Researcher: Which surface does this nanobody cover on its target, a GNAT family acetyltransferase from Flavobacterium?

Target: MPIELKKIDASELIPIRHLVLRDGRPIETCIFEGDTLSSTIHFGLFFEHELIGVASLYSSKNKKLSNADQYQLRGMAILPKYQQKGFGRRLLEHCENQLKTQSNRLLWFHAREKAVPFYKKLGYTILGDFFIIESIGPHVVMYKNLSSE

Starting nanobody: QVQLQESGGGLVQAGGSLRLSCAASEHDSSINAVGWFRQAPGKEREFVAAIELSDGKTYYADSVKGRFTISRDNAKRTQYLQMSSLKPEDTAVYYCAAQYSSRRGSYEDYDYYWGQGTQVTVSS

Predicted starting complex, target first:
């Protein structure tokens, strides 16, 4: 399978974020705070030289989690025709591996309710209760300790 | 400080109906959604239903879709949970919740005002 996972610029995220995560909303909602910070890492998943998926890692703490070294995953998206084919797992694993080359740290995110089973299979744990993100629906915090081996 | 007062719980036979109510003691403009959770003995608290205050959009857990209906009277600061076709597995303490958010930069922190809970018991 000609799959390539590599760091990309923030501007390359926007079309996929818009189509998958912000369909029907203004394009500026696809720009997340911190996208241009040097500590932020953006990844693209390329299949047959086409960008089909994106994810972003931010140095950001959730106050309800005690780990001092935390990253937040945001903007994880796979183009619809490539969903349910293992590409999401490959992209998330790549993000995890990028962080594992550092000190011991925690990766967390706001998981959409429908994606919780997917993340549980990948070893993520729910923290707390579901909450509503306006116009998007129920989410919950999920997290995983990323130990160096 | 917002306080939530639940009412309407009780004992009901399977197949029956109950209507839960929850009134907020005061207005809080940071509240963006209200809803209901439940907790059965030995289980974690689970989401049941919610309604957004801005546009009235509703959300339901799969286990209650088609049987429960959430609604809101904004003038009374009161939400309702109409429970129909009740089953013994719906037995739980039901908690009213009002979700509020606060912003620090782009980070949005979500937290809750909680009611004290009201017991719903469904007998077979």

Modeller: Mainly the strand and loop stretch from Asp129 to Pro138, plus Glu33, Lys63, Lys64 and Trp108. Numbering runs sequentially along each chain, without an antibody scheme. All structures and binding outcomes here are predicted rather than measured.

Researcher: The binder's Tyr59, in CDR2, rests on the target's Ile132, Gly137 and Pro138. Would Tyr59 to Arg compromise the hold?

Modeller: Yes, severely, by prediction. No reliable pose emerges; a flexible, charged chain probably suits this nonpolar patch poorly.

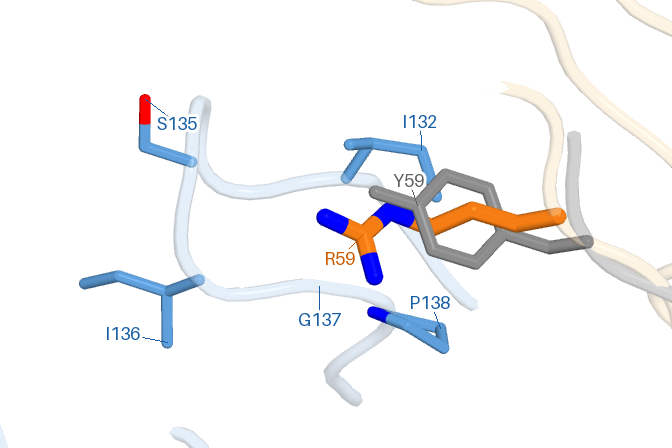
Tyr59 to Arg by Ile132 and Pro138, with the old side chain gray, the new orange and target residues blue. In every panel, a dashed line is a polar contact in that particular model; some don't hold up in repeat predictions, and the text doesn't count them.

Researcher: Is binding impaired by Tyr59 to Val, at that same patch?

Modeller: Yes, it is predicted to be. Valine touches only Pro138, apparently too short to span the patch.

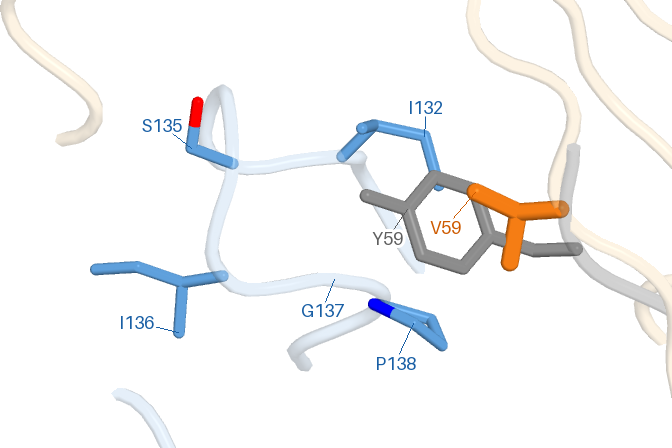
Tyr59 to Val near Ile132 and Pro138.

Researcher: How does Tyr59 to Leu fare alongside Ser54 to Ile, whose serine grazes the target's Glu134?

Modeller: Predicted binding is far weaker, with no dependable pose. Either mutation could be responsible.

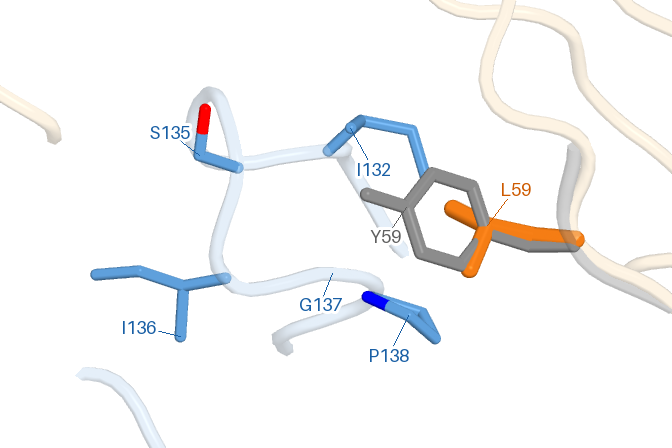
Tyr59 to Leu near Ile132 and Pro138, overlaid on the earlier pose.

Researcher: In CDR3, the binder's Arg104 lies against the target's like-charged Lys63. With Arg104 to Gly and Tyr59 to Ala, would binding suffer?

Modeller: Yes, greatly, and the predicted pose is uncertain. Any relief from repulsion may be outweighed by lost packing.

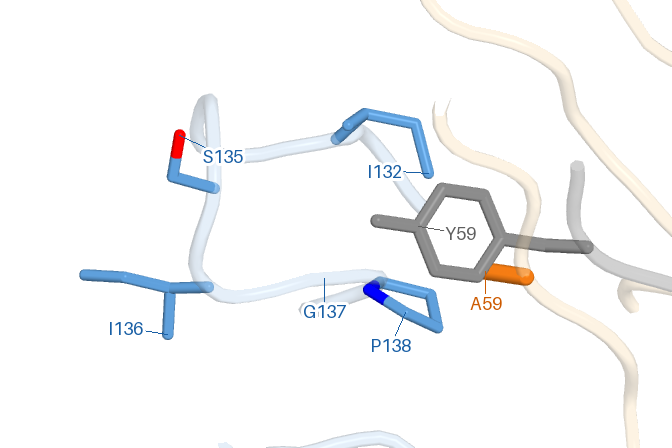
Tyr59 to Ala near Ile132 and Pro138.

Researcher: The binder's Tyr107 leans on the target's Trp108. Is a mutant with Tyr107 to Thr and Tyr59 to Trp stronger or weaker?

Modeller: Stronger, as modelled, and it becomes the running best. Trp59 keeps the tyrosine's partners and adds Ser135 and Ile136, while Thr107 still meets Trp108 and hydrogen-bonds to Ser60. Either the broader ring or the new bond could help.

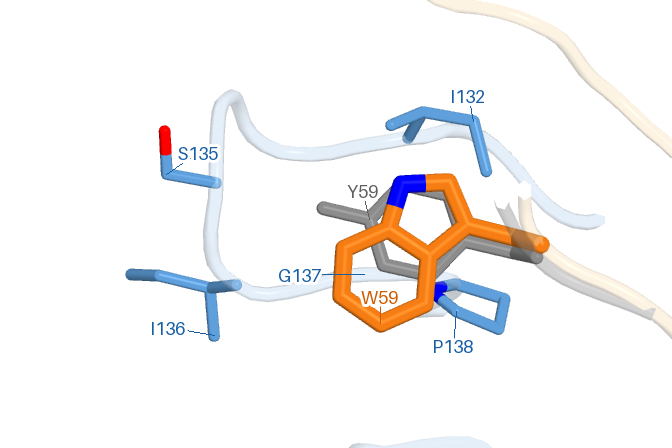
Tyr59 to Trp against Ile132 and Ser135 through Pro138.

Researcher: The binder's Tyr110 contacts the target's Phe131 and Ile133, with a backbone hydrogen bond to Lys64. Its Tyr112 touches Phe130 and Phe131 and bonds to their backbone. Would Tyr110 to Arg with Tyr112 to Thr loosen the hold?

Modeller: Yes, that is the prediction. Arg110 keeps Phe131 and bonds to Ile132's backbone, but Thr112 has no lasting contact and Thr107 loses its partners. Removing both rings probably costs too much packing.

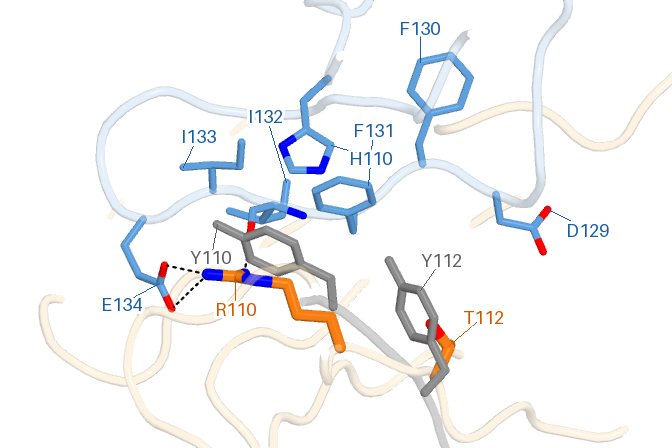
Tyr110 to Arg and Tyr112 to Thr near Phe130, Phe131 and Ile133.

Researcher: In CDR2, Glu52 touches the target's Ile132 and like-charged Glu134, and hydrogen-bonds to Ser135's backbone. Is binding impaired by Glu52 to Ala with Tyr112 to Met?

Modeller: No, it is predicted to be roughly preserved, so the running best stays. Ala52 loses contact, Met112 rests on Phe131, and the binder's Asp111 gains a salt bridge to Lys63. That bridge and reduced repulsion may offset the lost bonds.

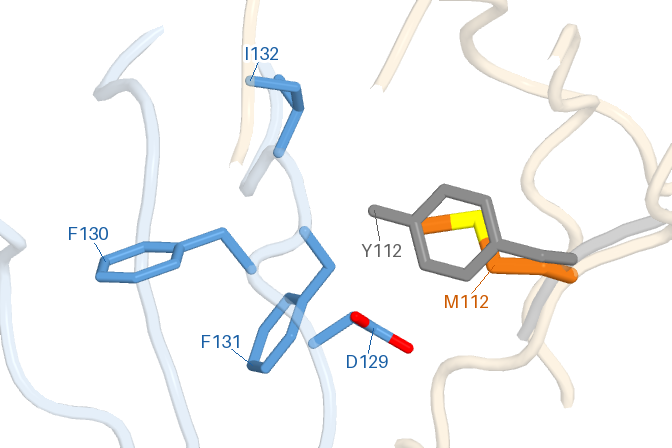
Tyr112 to Met beside Phe130 and Phe131.

Researcher: The binder's Gly105 just brushes the target's Glu33. How does Gly105 to Glu with Glu52 to Pro compare?

Modeller: It is expected to bind much more weakly. Glu105 hardly touches Glu33, Pro52 only grazes Ile132, and the binder's Ala33 loses Ile132. Proline may distort CDR2, though the mutations' effects are inseparable.

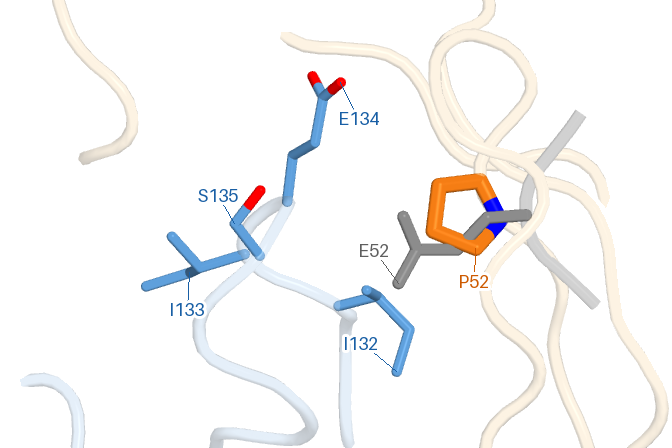
Glu52 to Pro near Ile132, Glu134 and Ser135.

Researcher: At those same CDR3 sites, would binding suffer with Gly105 to Tyr and Tyr112 to Ile?

Modeller: Yes, by prediction. Tyr105 skims the target's Arg74, and Ile112 skims Asp129 and Phe130. Neither seems to replace Tyr112's packing and hydrogen bonds.

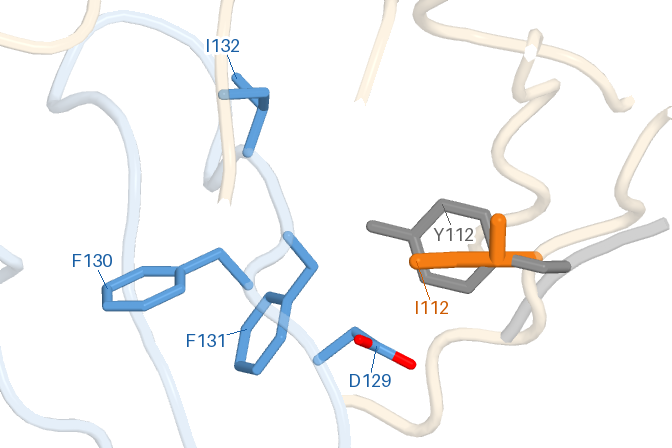
Tyr112 to Ile near Asp129 and Phe130.

Researcher: The binder's Ser106 sits against the target's Glu33. Is Ser106 to Ile stronger or weaker?

Modeller: Far weaker in the prediction, without a trustworthy pose. A branched, greasy side chain may crowd that carboxylate.

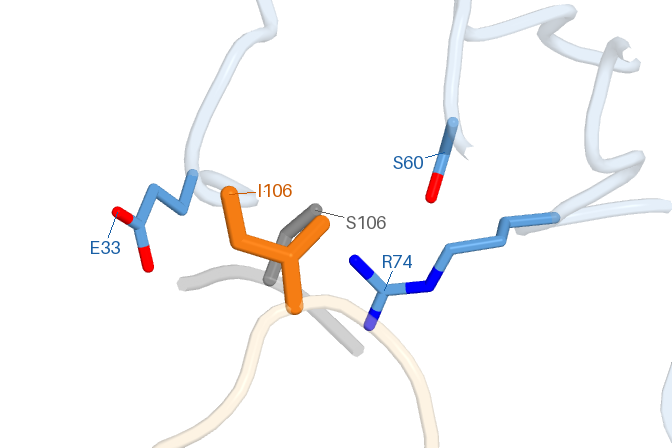
Ser106 to Ile near Glu33, overlaid on the earlier pose.

Researcher: Thr107 meets the target's Ser60 and Trp108. Would Thr107 to Met compromise the hold?

Modeller: Unlikely; the predicted hold is about the same, and threonine stays. Methionine only grazes the target's His110, so the threonine's contacts look dispensable.

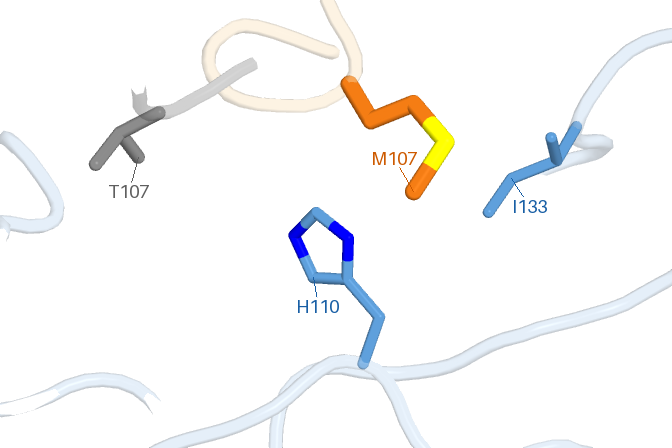
Thr107 to Met near the target's His110 and Ile133, with the old binder overlaid on the new pose.

Researcher: Is binding impaired by Glu52 to His, where the glutamate bonds to the target's Ser135?

Modeller: Yes, as modelled. Histidine still touches Ile132 and Glu134 but loses that bond. Since the alanine-containing mutant tolerated the same loss, an awkward ring fit may contribute.

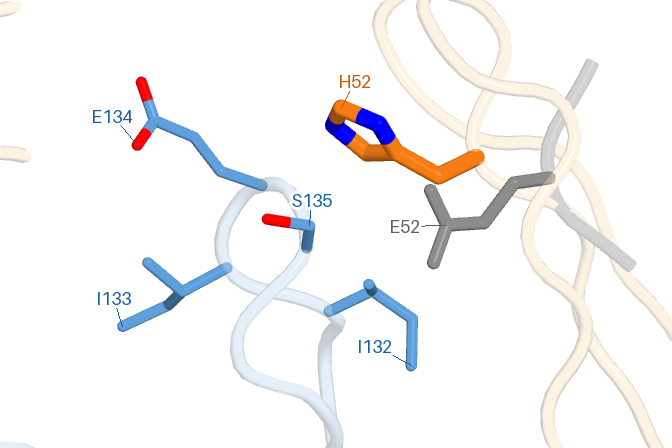
Glu52 to His by Ile132, Glu134 and Ser135.

Researcher: The binder's Asp109 lightly touches the target's Lys63. How does Asp109 to Gly with Glu52 to Thr compare?

Modeller: It is predicted to bind more weakly. Thr52 keeps only Glu134, Gly109 loses contact, Thr107 leaves its partners, and Tyr110 loses its bond to Lys64. Glycine may loosen CDR3, though either mutation could matter.

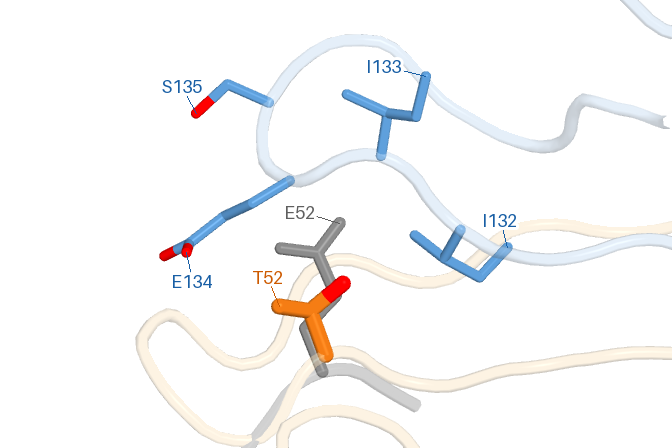
Glu52 to Thr near Ile132 and Glu134.

Researcher: Trp59 covers the target's Ile132 and Ser135 through Pro138. Would binding suffer with Trp59 to Thr?

Modeller: Yes, heavily, by prediction. Threonine reaches only Ile132 and Pro138, and the binder's Ala33 loses Ile132. A small side chain apparently leaves too much uncovered.

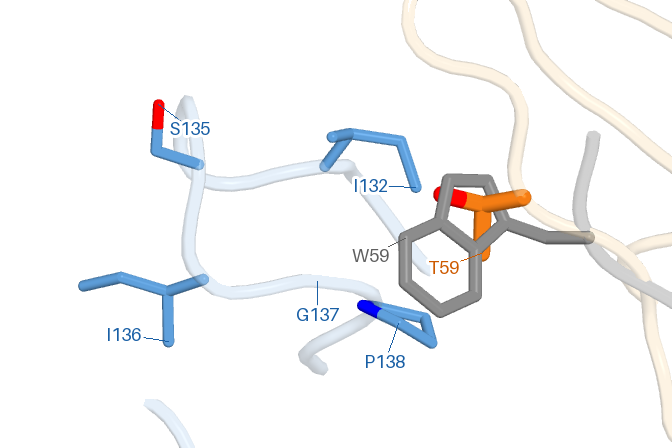
Trp59 to Thr near Ile132 and Pro138.

Researcher: Is Trp59 to Tyr, restoring the original ring on that patch, stronger or weaker?

Modeller: Weaker, as computed. Tyrosine no longer lies on Ser135 and Ile136, and the binder's Ser54 and Thr107 lose hydrogen bonds, although others form. This isolates a benefit from tryptophan, probably its wider face.

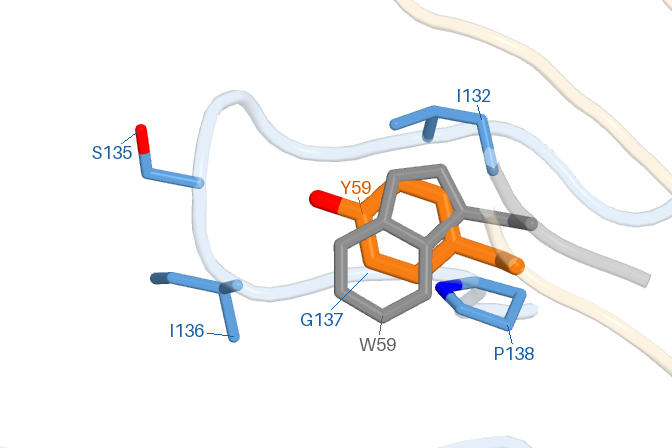
Trp59 to Tyr against Ile132 and Ser135 through Pro138.

Researcher: In the running best, Ser54 hydrogen-bonds to the target's Glu134. Would Ser54 to Phe, with Tyr112 to Asp beside the target's Phe130 and Phe131, compromise the hold?

Modeller: Yes, sharply, with no convincing pose predicted. Phenylalanine cannot make the serine's bond, and aspartate might repel the target's Asp129; either could explain it.

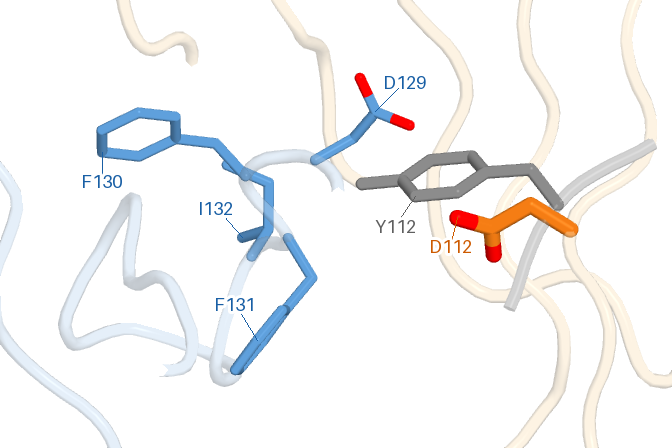
Tyr112 to Asp near Asp129 and Phe130, overlaid on the earlier pose.

Researcher: Is binding impaired by Tyr112 to His, at that same pair of phenylalanines?

Modeller: No, it is predicted to improve, making this the running best. Histidine keeps only the bond to Phe130's backbone, while the binder's Asp109 gains a salt bridge to Lys63. That bridge also appears in weaker mutants, so the contacts don't fully explain the gain.

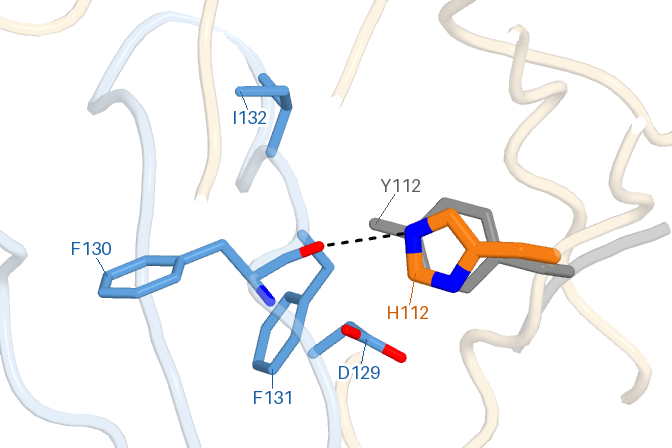
Tyr112 to His beside Phe130 and Phe131.

Researcher: Asp55, in CDR2, has no consistent target contact. How does Asp55 to Asn compare?

Modeller: It is expected to bind more tightly, and is kept. Asn55 hydrogen-bonds to the target's Ser135, and the binder's Arg104 bonds to Lys61's backbone, though Asp109's bridge goes. Removing a negative charge near the target's Glu134 may also help.

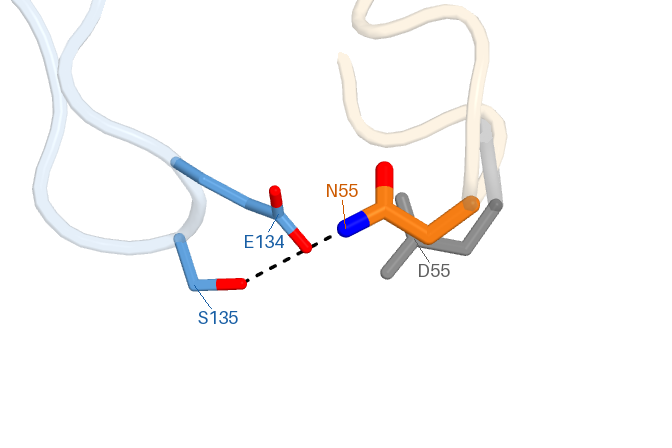
Asp55 to Asn near Glu134 and Ser135.

Researcher: Which design is best overall?

Modeller: That one, carrying Asp55 to Asn, Tyr59 to Trp, Tyr107 to Thr and Tyr112 to His. It is predicted to bind far better than the start, with a confidently modelled interface.

Final nanobody: QVQLQESGGGLVQAGGSLRLSCAASEHDSSINAVGWFRQAPGKEREFVAAIELSNGKTWYADSVKGRFTISRDNAKRTQYLQMSSLKPEDTAVYYCAAQYSSRRGSTEDYDHYWGQGTQVTVSS

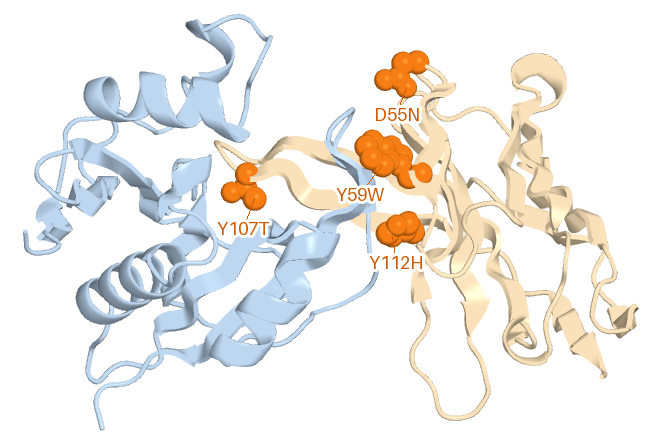
The final complex, with the target pale blue, the binder pale orange and mutated side chains as orange spheres.

Researcher: What does this target want from a binder?

Modeller: The predictions favor covering its Phe130 to Pro138 stretch. The binder's Ala33, Phe47, Ala50 and Gln99 gather around Ile132, Phe37 meets Phe130, Tyr110 rests on Phe131, and Arg45 pairs with Asp129. Position 59 does best with tryptophan's broad ring, and 112 with histidine bonding to the target's backbone. Neutral, polar Asn55 and Ser54 suit Ser135 and Glu134, and small Ser106 suits Glu33. Position 107 accepts threonine or methionine, and nothing tried improves on Glu52.

They argue against small or charged side chains at 59, isoleucine at 106 and histidine at 52. Proline at 52, hydrophobic bulk at 54, and threonine, isoleucine or aspartate at 112 also look unfavorable, though those appear only in double mutants.